The target was a TNase-like domain-containing protein from Microbacteriaceae, possibly a single domain of it. The site comprised neighbouring helices and their adjoining loops, a surface of mixed hydrophobic and acidic side chains.

Target sequence: MVAVVDGDTIDVATDDGTARVRLIGIDTPEIGRGGEASECYADEARAFLDELLYGQEVELAGDPSQADVDKYGRLLRYVYIDGQSAAELAITAGAGYEYTFDVGYIHRESHQAAERDAIESAVGLWGACG

Starting sequence of the 90-residue minibinder: QEEEEEELTEEERRKKRALQRKLFALMFGLYIALQAEANGRPPSESPPKRYLKMARKALEKMSISELEERLQEAIEERRRRREERREEEQ

A model of the two together, with the target as the first chain:
Amino acid sequence: MVAVVDGDTIDVATDDGTARVRLIGIDTPEIGRGGEASECYADEARAFLDELLYGQEVELAGDPSQADVDKYGRLLRYVYIDGQSAAELAITAGAGYEYTFDVGYIHRESHQAAERDAIESAVGLWGACG
Amino acid sequence: QEEEEEELTEEERRKKRALQRKLFALMFGLYIALQAEANGRPPSESPPKRYLKMARKALEKMSISELEERLQEAIEERRRRREERREEEQ
């Protein structure tokens, strides 16, 4: 079972309880909390990921070049549906930015290409925000 | 159409779902741009949930061949938009 928290964070049910996963290589607009307004396209990014993952079994994969867990205790993982990367699809849709934290990650080039295409096509947040 | 002795293999089913997801991503990204062009400004709200359900349902009905054709069309549309923007910025 998967619960989408926002466009780059999900909760996954495991045998040991719920694990919070931060998707490697993507950053999405922040959902507002405590009376704060959401950033532009934050709700759309969440809706995209929610629709993409609804009813799906996902596979989690780490990246040896990245930490296993971030400073907030979230698992750093790629999330796959039948071998397709959720983060790459979201960037393709214009629902998130390519994100490099410290060092390059395995799929950095494909994420960067997807982001460049979305920017240049003015789709998603690149067409709606600004 | 149905054929008694013809079924998609498991590999073909995975390919079909992958095409559906890629096309969905491209269409989702185009939705906002197309609405802005029709209205002269970006929409103020997310795509309606009805739109997302209809799009997914339509994608589920397409054959692999139809999905490939529609995917190519979406890619070409995004390429056309990139070229228009470059021309406008010159």
């Amino acid at each position: 079972m998967v619960a989408v928290v926002d466009g780059d964070t999900i909760d996954v049910a495991t045998d040991d309880g719920t694990a919070r996963v931060r998707l490697i290589g993507i950053d999405t607009p922040e959902i507002g909390r405590g009376g704060e307004a959401s950033e532009c396209y934050a709700d759309e990014a969440r809706a995209f990921l929610d629709e993409l993952l609804y009813g799906q079994e996902v596979e989690l994969a780490g990246d040896p070049s990245q930490a296993d867990v971030d400073k907030y205790g979230r698992l750093l993982r790629y999330v796959y549906i039948d071998g397709q990367s959720a983060a790459e699809l979201a960037i393709t849709a214009g629902a998130g930015y390519e994100y490099t934290f410290d060092v390059g990650y395995i799929h950095r080039e494909s994420h960067q290409a997807a982001e460049r295409d979305a920017i240049e096509s003015a789709v998603g947040l690149w067409g709606a925000c600004g | 159409q149905e054929e008694e002795e013809e079924e998609l293999t498991e590999e073909e089913r995975r390919k079909k779902r992958a095409l559906q997801r890629k096309l969905f991503a491209l269409m989702f990204g185009l939705y906002i741009a197309l609405q802005a062009e029709a209205n002269g400004r970006p929409p103020s709200e997310s795509p309606p949930k009805r739109y997302l359900k209809m799009a997914r349902k339509a994608l589920e009905k397409m054959s692999i061949s139809e999905l490939e054709e529609r995917l190519q069309e979406a890619i070409e549309e995004r390429r056309r938009r990139r070229e228009e923007r470059r021309e406008e910025e010159q």

All structures and binding effects described here were computed, and none was measured. Each mutant was compared with the parent sequence, meaning the best design up to that point.

## Mutant 1: L52M+R56W

L52M+R56W left predicted affinity about the same. On binder helix 2, Met52 lay against target Glu51 as leucine had. Trp56 also touched Glu51, but gave up arginine's salt bridge to it and the contact with target Tyr54, suggesting that this ion pair was dispensable. Neither replacement was kept.

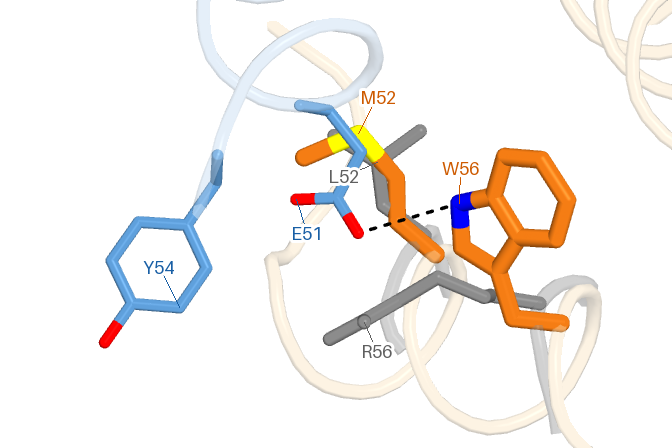
L52M+R56W near target Glu51 and Tyr54, with old side chains in gray, new ones in orange and target residues in blue. These views use one predicted model apiece and draw its polar contacts as dashes; the text goes by what most predictions agree on, which may be fewer bonds.

## Mutant 2: P47N+L52R

P47N+L52R ranked level with the parent sequence and was set aside. Binder position 47 made no lasting contact as either residue. Arg52 formed salt bridges with target Asp50 and Glu51, to no net benefit, perhaps because exposed charges interact almost as well with water.

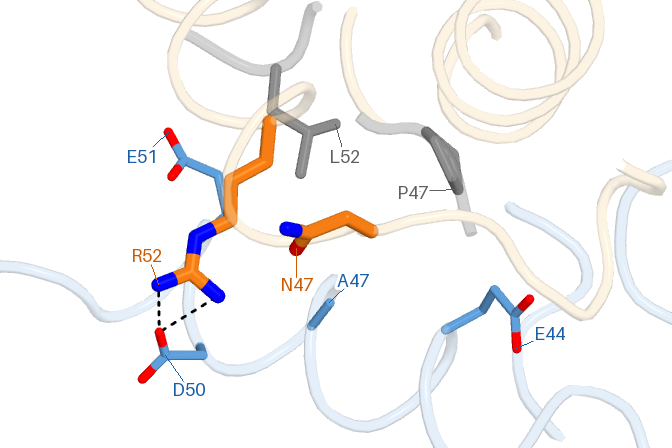
P47N+L52R with target Glu44, Ala47, Asp50 and Glu51.

## Mutant 3: F24L

F24L was predicted to strengthen binding and was carried forward. On binder helix 1, Phe24 had touched target Phe48 and Glu51, whereas Leu24 touched only Phe48. Binder Arg21, Ala25 and Phe28 gained contacts with target Leu89, Ala93 and Glu44, respectively. Although other contacts were lost, the smaller side chain may have let the helix sit better on this hydrophobic patch.

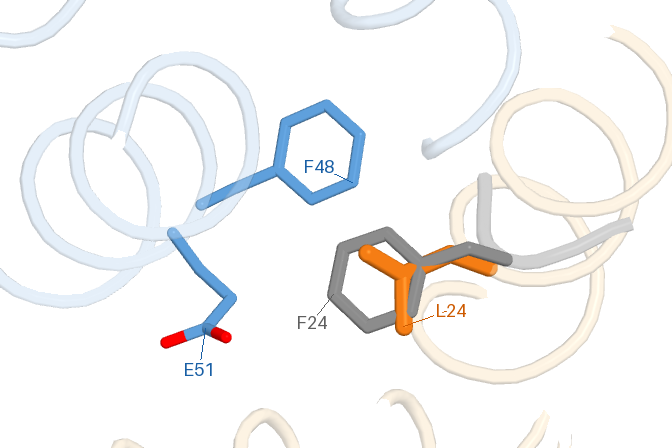
F24L beside target Phe48 and Glu51.

## Mutant 4: L52E+R78M

L52E+R78M ranked far lower and was discarded, with no reliable binding arrangement predicted. Binder Leu52 had rested on target Ala47, Phe48 and Glu51, where a glutamate would plausibly be repelled. Arg78, on binder helix 3, had formed a salt bridge with target Asp117 and a hydrogen bond to the Thr92 backbone, which methionine's side chain cannot reproduce. Either replacement could have been responsible.

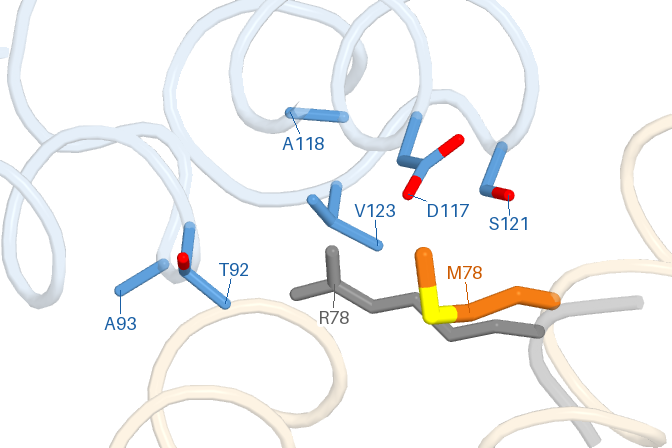
R78M among target Thr92, Asp117, Ser121 and Val123.

## Mutant 5: L24F+F28L

With L24F+F28L, predicted affinity was much lower, and the parent sequence stood. Binder Phe24 regained target Glu51, while Leu28 kept target Phe48 but lost Glu44. Because L24F merely restored the starting residue, the size of the drop suggested that the aromatic ring at position 28 mattered too.

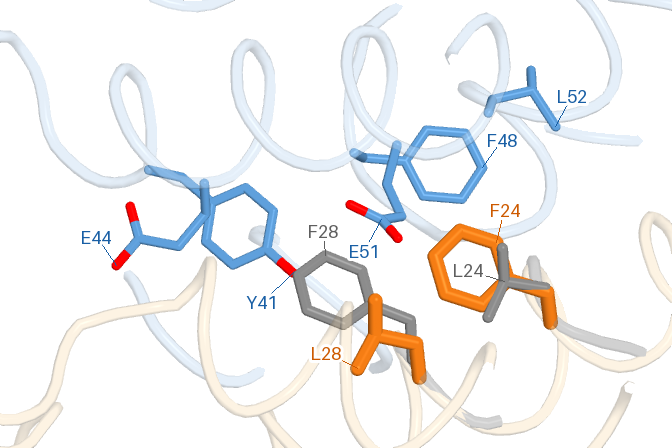
L24F+F28L with target Tyr41, Glu44, Phe48 and Glu51.

## Mutant 6: K53T+R78S

K53T+R78S was expected to hurt binding and was not retained. Binder residue 53 only grazed target Glu51 before and after. Ser78 still touched target Ser121, but lost arginine's links to Thr92, Asp117 and Val123. Shortening this side chain seemed the likelier cause, although it was not tested alone.

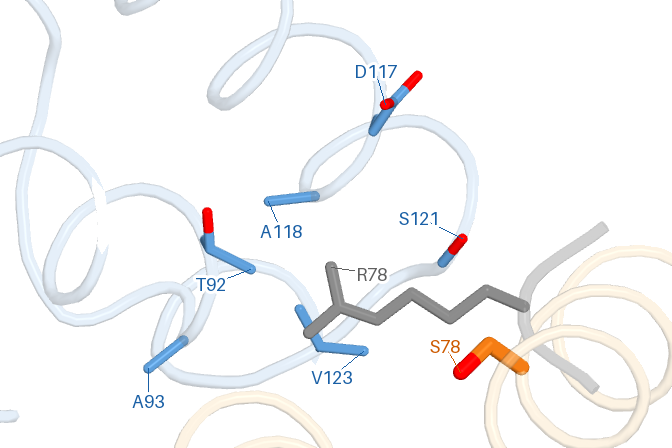
R78S with target Thr92, Asp117, Ser121 and Val123.

## Mutant 7: A25L+R82M

A25L+R82M was predicted to weaken binding greatly, yielded no dependable complex and was dropped. Binder Ala25 had nestled among target Phe48, Leu89, Thr92 and Ala93, probably leaving little room for leucine. Met82 also removed the charge that had paired binder Arg82 with target Asp117, so crowding was only one possible explanation.

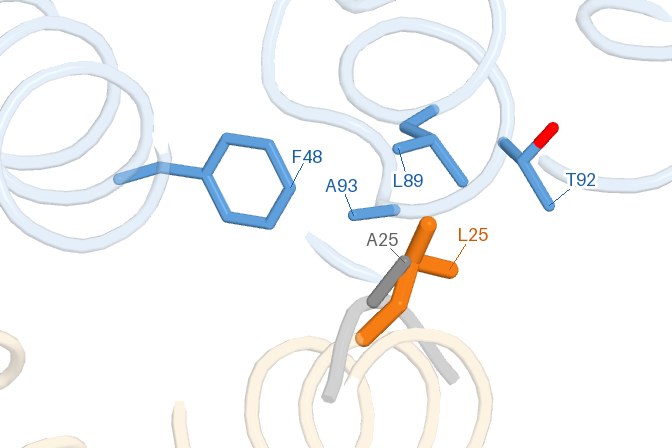
A25L among target Phe48, Leu89, Thr92 and Ala93.

## Mutant 8: P42I+K49R

P42I+K49R ranked higher and became the parent sequence. In the binder loop, Pro42 had lacked a stable contact in the preceding parent, but Ile42 reached target Tyr41, Glu44 and Ala128. On helix 2, Lys49 had only brushed target Ala47. Arg49 packed against it and paired with Asp50, despite approaching the like-charged Arg46. Both replacements enlarged the interface, and either could have helped.

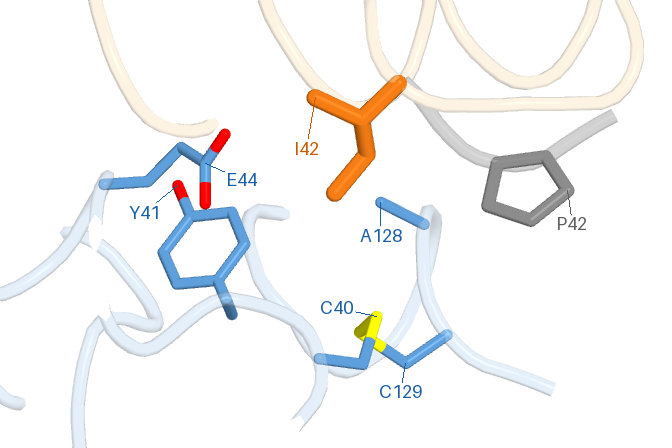
P42I near target Tyr41, Glu44 and Ala128.

## Mutant 9: R56K

R56K made no appreciable difference to predicted affinity and was not adopted. Binder Lys56 preserved the salt bridge with target Glu51 and added a hydrogen bond to its backbone. The two basic residues appeared interchangeable here.

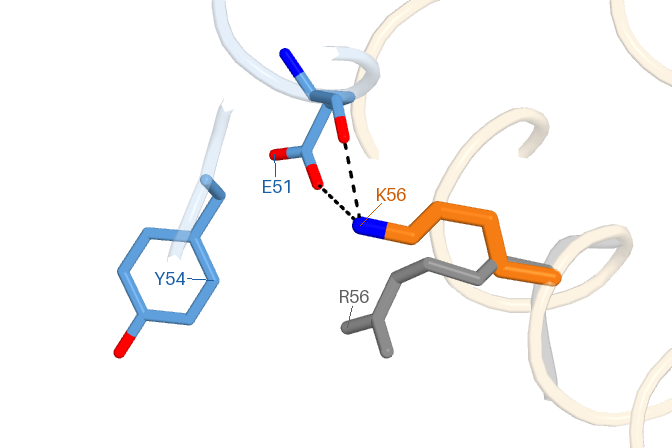
R56K beside target Glu51 and Tyr54.

## Mutant 10: R21M+R56K

R21M+R56K ranked about the same, leaving the parent sequence in place. On binder helix 1, Met21 retained arginine's packing against target Leu52, Ile81, Gln84 and Leu89, but not its salt bridge with Asp82 or hydrogen bond to Gln84. Lys56 behaved as before. Position 21 therefore seemed to serve mainly through nonpolar contact.

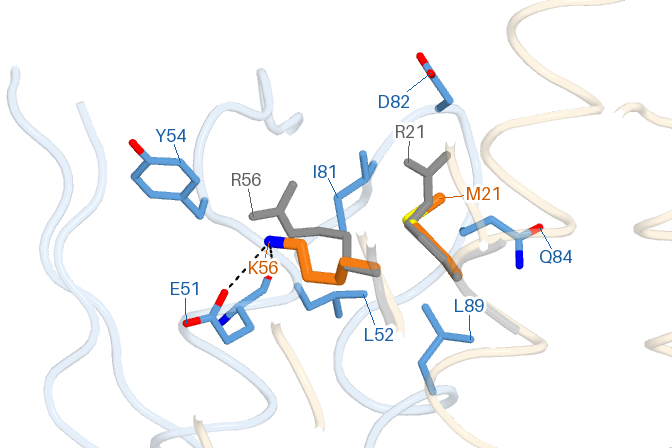
R21M+R56K with target Glu51, Leu52, Ile81, Asp82, Gln84 and Leu89.

## Mutant 11: R21M+I32M

R21M+I32M was expected to help binding, and both replacements were kept. Binder Met21 again exchanged polar bonds for packing alone. Further along helix 1, Ile32 had touched target Tyr41, and the longer, more flexible Met32 reached Glu44 as well. The neutral result for R21M+R56K pointed toward Met32 as the source of the gain, though I32M was never examined alone.

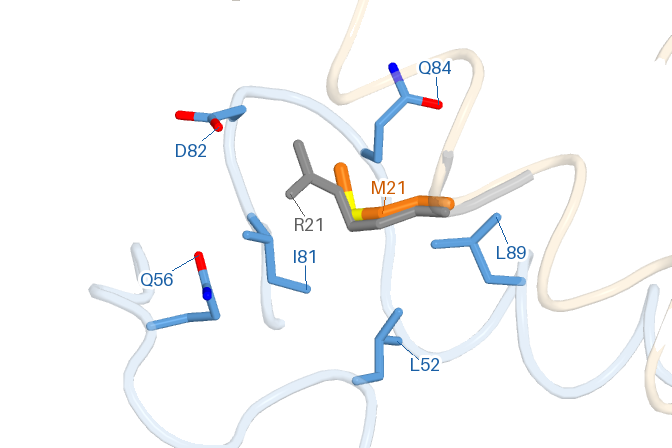
R21M among target Leu52, Ile81, Asp82, Gln84 and Leu89.

## Mutant 12: A36V+R81L

Predicted affinity was lower for A36V+R81L, which was rejected. Binder Val36 touched target Ala128 just as alanine had. On helix 3, Arg81 had hydrogen-bonded to the backbone of target Ser121 and Ala122, whereas Leu81 scarcely reached Ser121. Binder Arg78 also lost its bond to target Thr92. These missing backbone bonds offered the most plausible explanation.

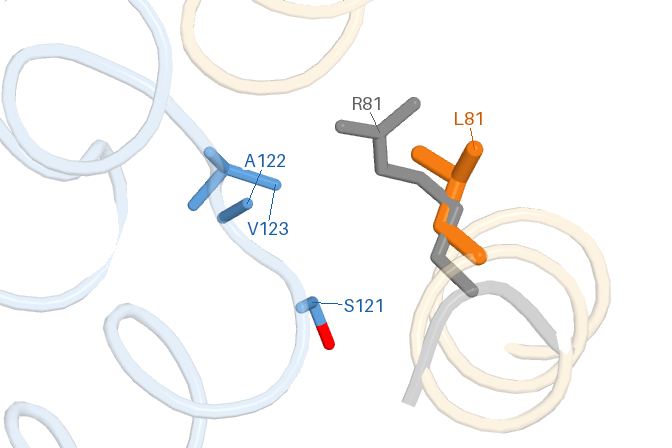
R81L beside target Ser121, Ala122 and Val123.

## Mutant 13: L24D+R78Q

L24D+R78Q ranked far below the parent sequence and was abandoned, since the binder could not be placed with confidence. Asp24 replaced the binder leucine that had covered target Phe48, and burying a carboxylate against an aromatic face is generally costly. Gln78 simultaneously removed the charge facing target Asp117, so this mutant alone could not separate the two effects.

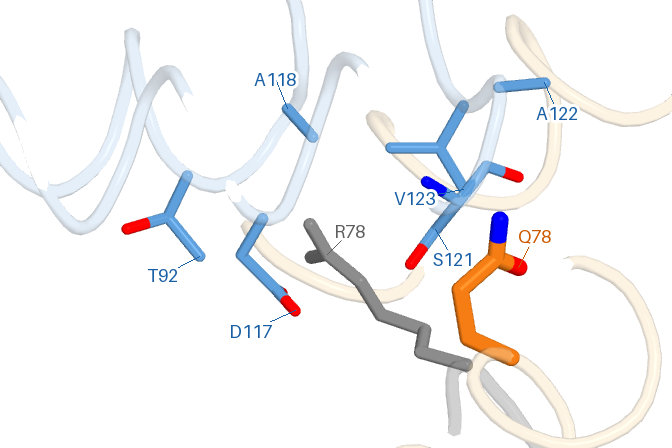
R78Q laid onto the earlier design's pose, with target Thr92, Asp117, Ser121 and Val123.

## Mutant 14: L26M+R78Q

L26M+R78Q was predicted to leave binding essentially unchanged and was not taken further. Binder Met26 met target Thr92 more lightly than leucine had, and Gln78 touched only target Ser121. Arginine's polar bonds at position 78 were thus apparently not essential, which implicated Asp24 in the preceding result. The contacts did not explain why the glutamine mutant fared better than the serine one.

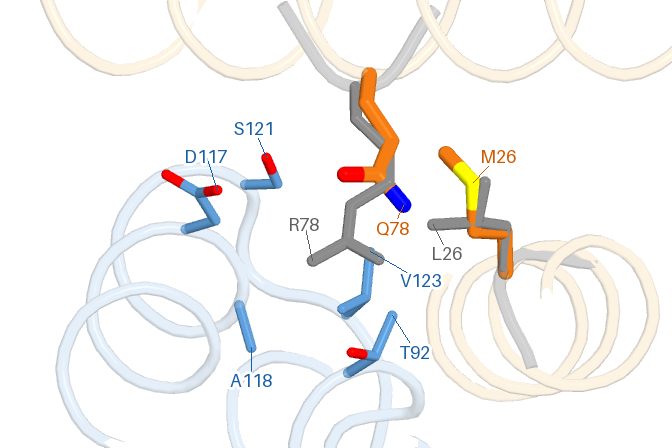
L26M+R78Q with target Thr92, Asp117, Ser121 and Val123.

## Mutant 15: A36T+E45L

For A36T+E45L, predicted affinity was higher, and the pair entered the parent sequence. Binder Thr36 maintained the contact with target Ala128. On helix 2, Glu45 had sat near the like-charged target Asp43, whereas Leu45 packed against Asp43 and Glu44. Relief of that repulsion was a reasonable, though unisolated, explanation. The gain came despite the loss of binder Arg49's salt bridge with target Asp50.

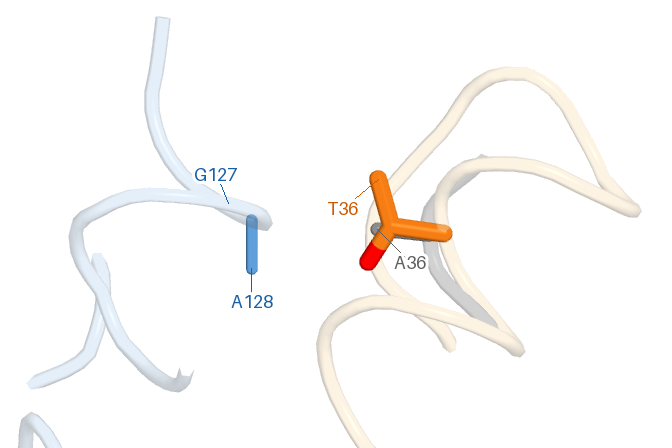
A36T beside target Gly127 and Ala128.

## Mutant 16: T36F+I42L

T36F+I42L was predicted to weaken binding and was not kept. Binder positions 36 and 42 both touched target Ala128 before and after, so the bulkier Phe36 gained no new partner. Binder Arg17 lost a distant contact with target Gln56, but the contacts gave no clear reason for the decline.

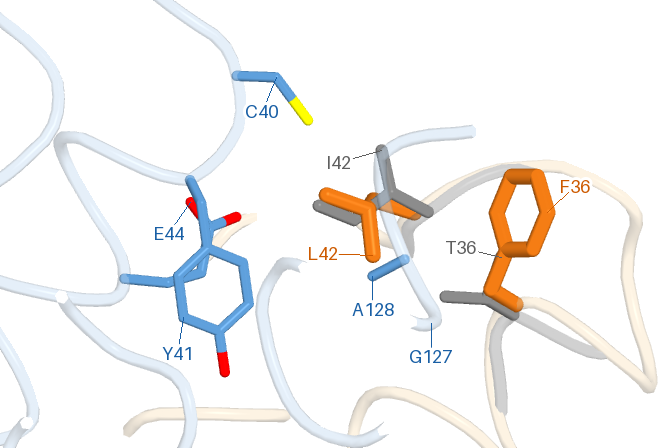
T36F+I42L with target Tyr41, Glu44, Gly127 and Ala128.

## What the predictions favored

The best design was mutant 15, which carried R21M+F24L+I32M+A36T+P42I+E45L+K49R. It ranked far higher than the starting sequence, and its interface was predicted with confidence.

Final sequence: QEEEEEELTEEERRKKRALQMKLLALMFGLYMALQTEANGRIPSLSPPRRYLKMARKALEKMSISELEERLQEAIEERRRRREERREEEQ

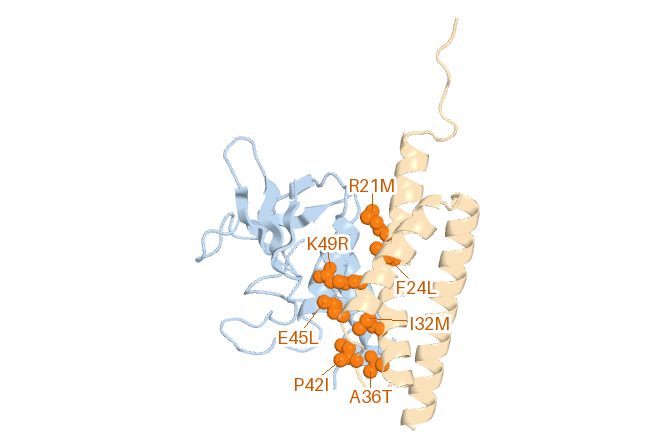
The final complex, with the target in pale blue, the binder in pale orange and side chains that differ from the start as orange spheres.

The predictions favored a closely fitted nonpolar face on binder helix 1, set against target Phe48, Leu52 and Leu89. This meant leucine rather than phenylalanine at binder position 24, and probably a small residue at 25 and an aromatic ring at 28. Position 21 accepted methionine or arginine. Toward target Tyr41, Asp43, Glu44 and Ala128, higher-ranking designs carried binder Met32, Ile42 and Leu45, together with Thr36 and Arg49, although each arrived as part of a pair.

On binder helix 3, the predictions supported keeping Arg81 against the backbone of target Ser121 and Ala122 and, less certainly, Arg82 opposite target Asp117. Position 78 tolerated glutamine in place of arginine, and additional polar bonds from binder positions 52 and 56 brought no evident benefit. The features to avoid, as inferred from paired replacements, were acidic binder residues at 24, 45 and 52, near the target's hydrophobic patch or its carboxylates, a very short side chain at 78, and added bulk at 25 and possibly 36.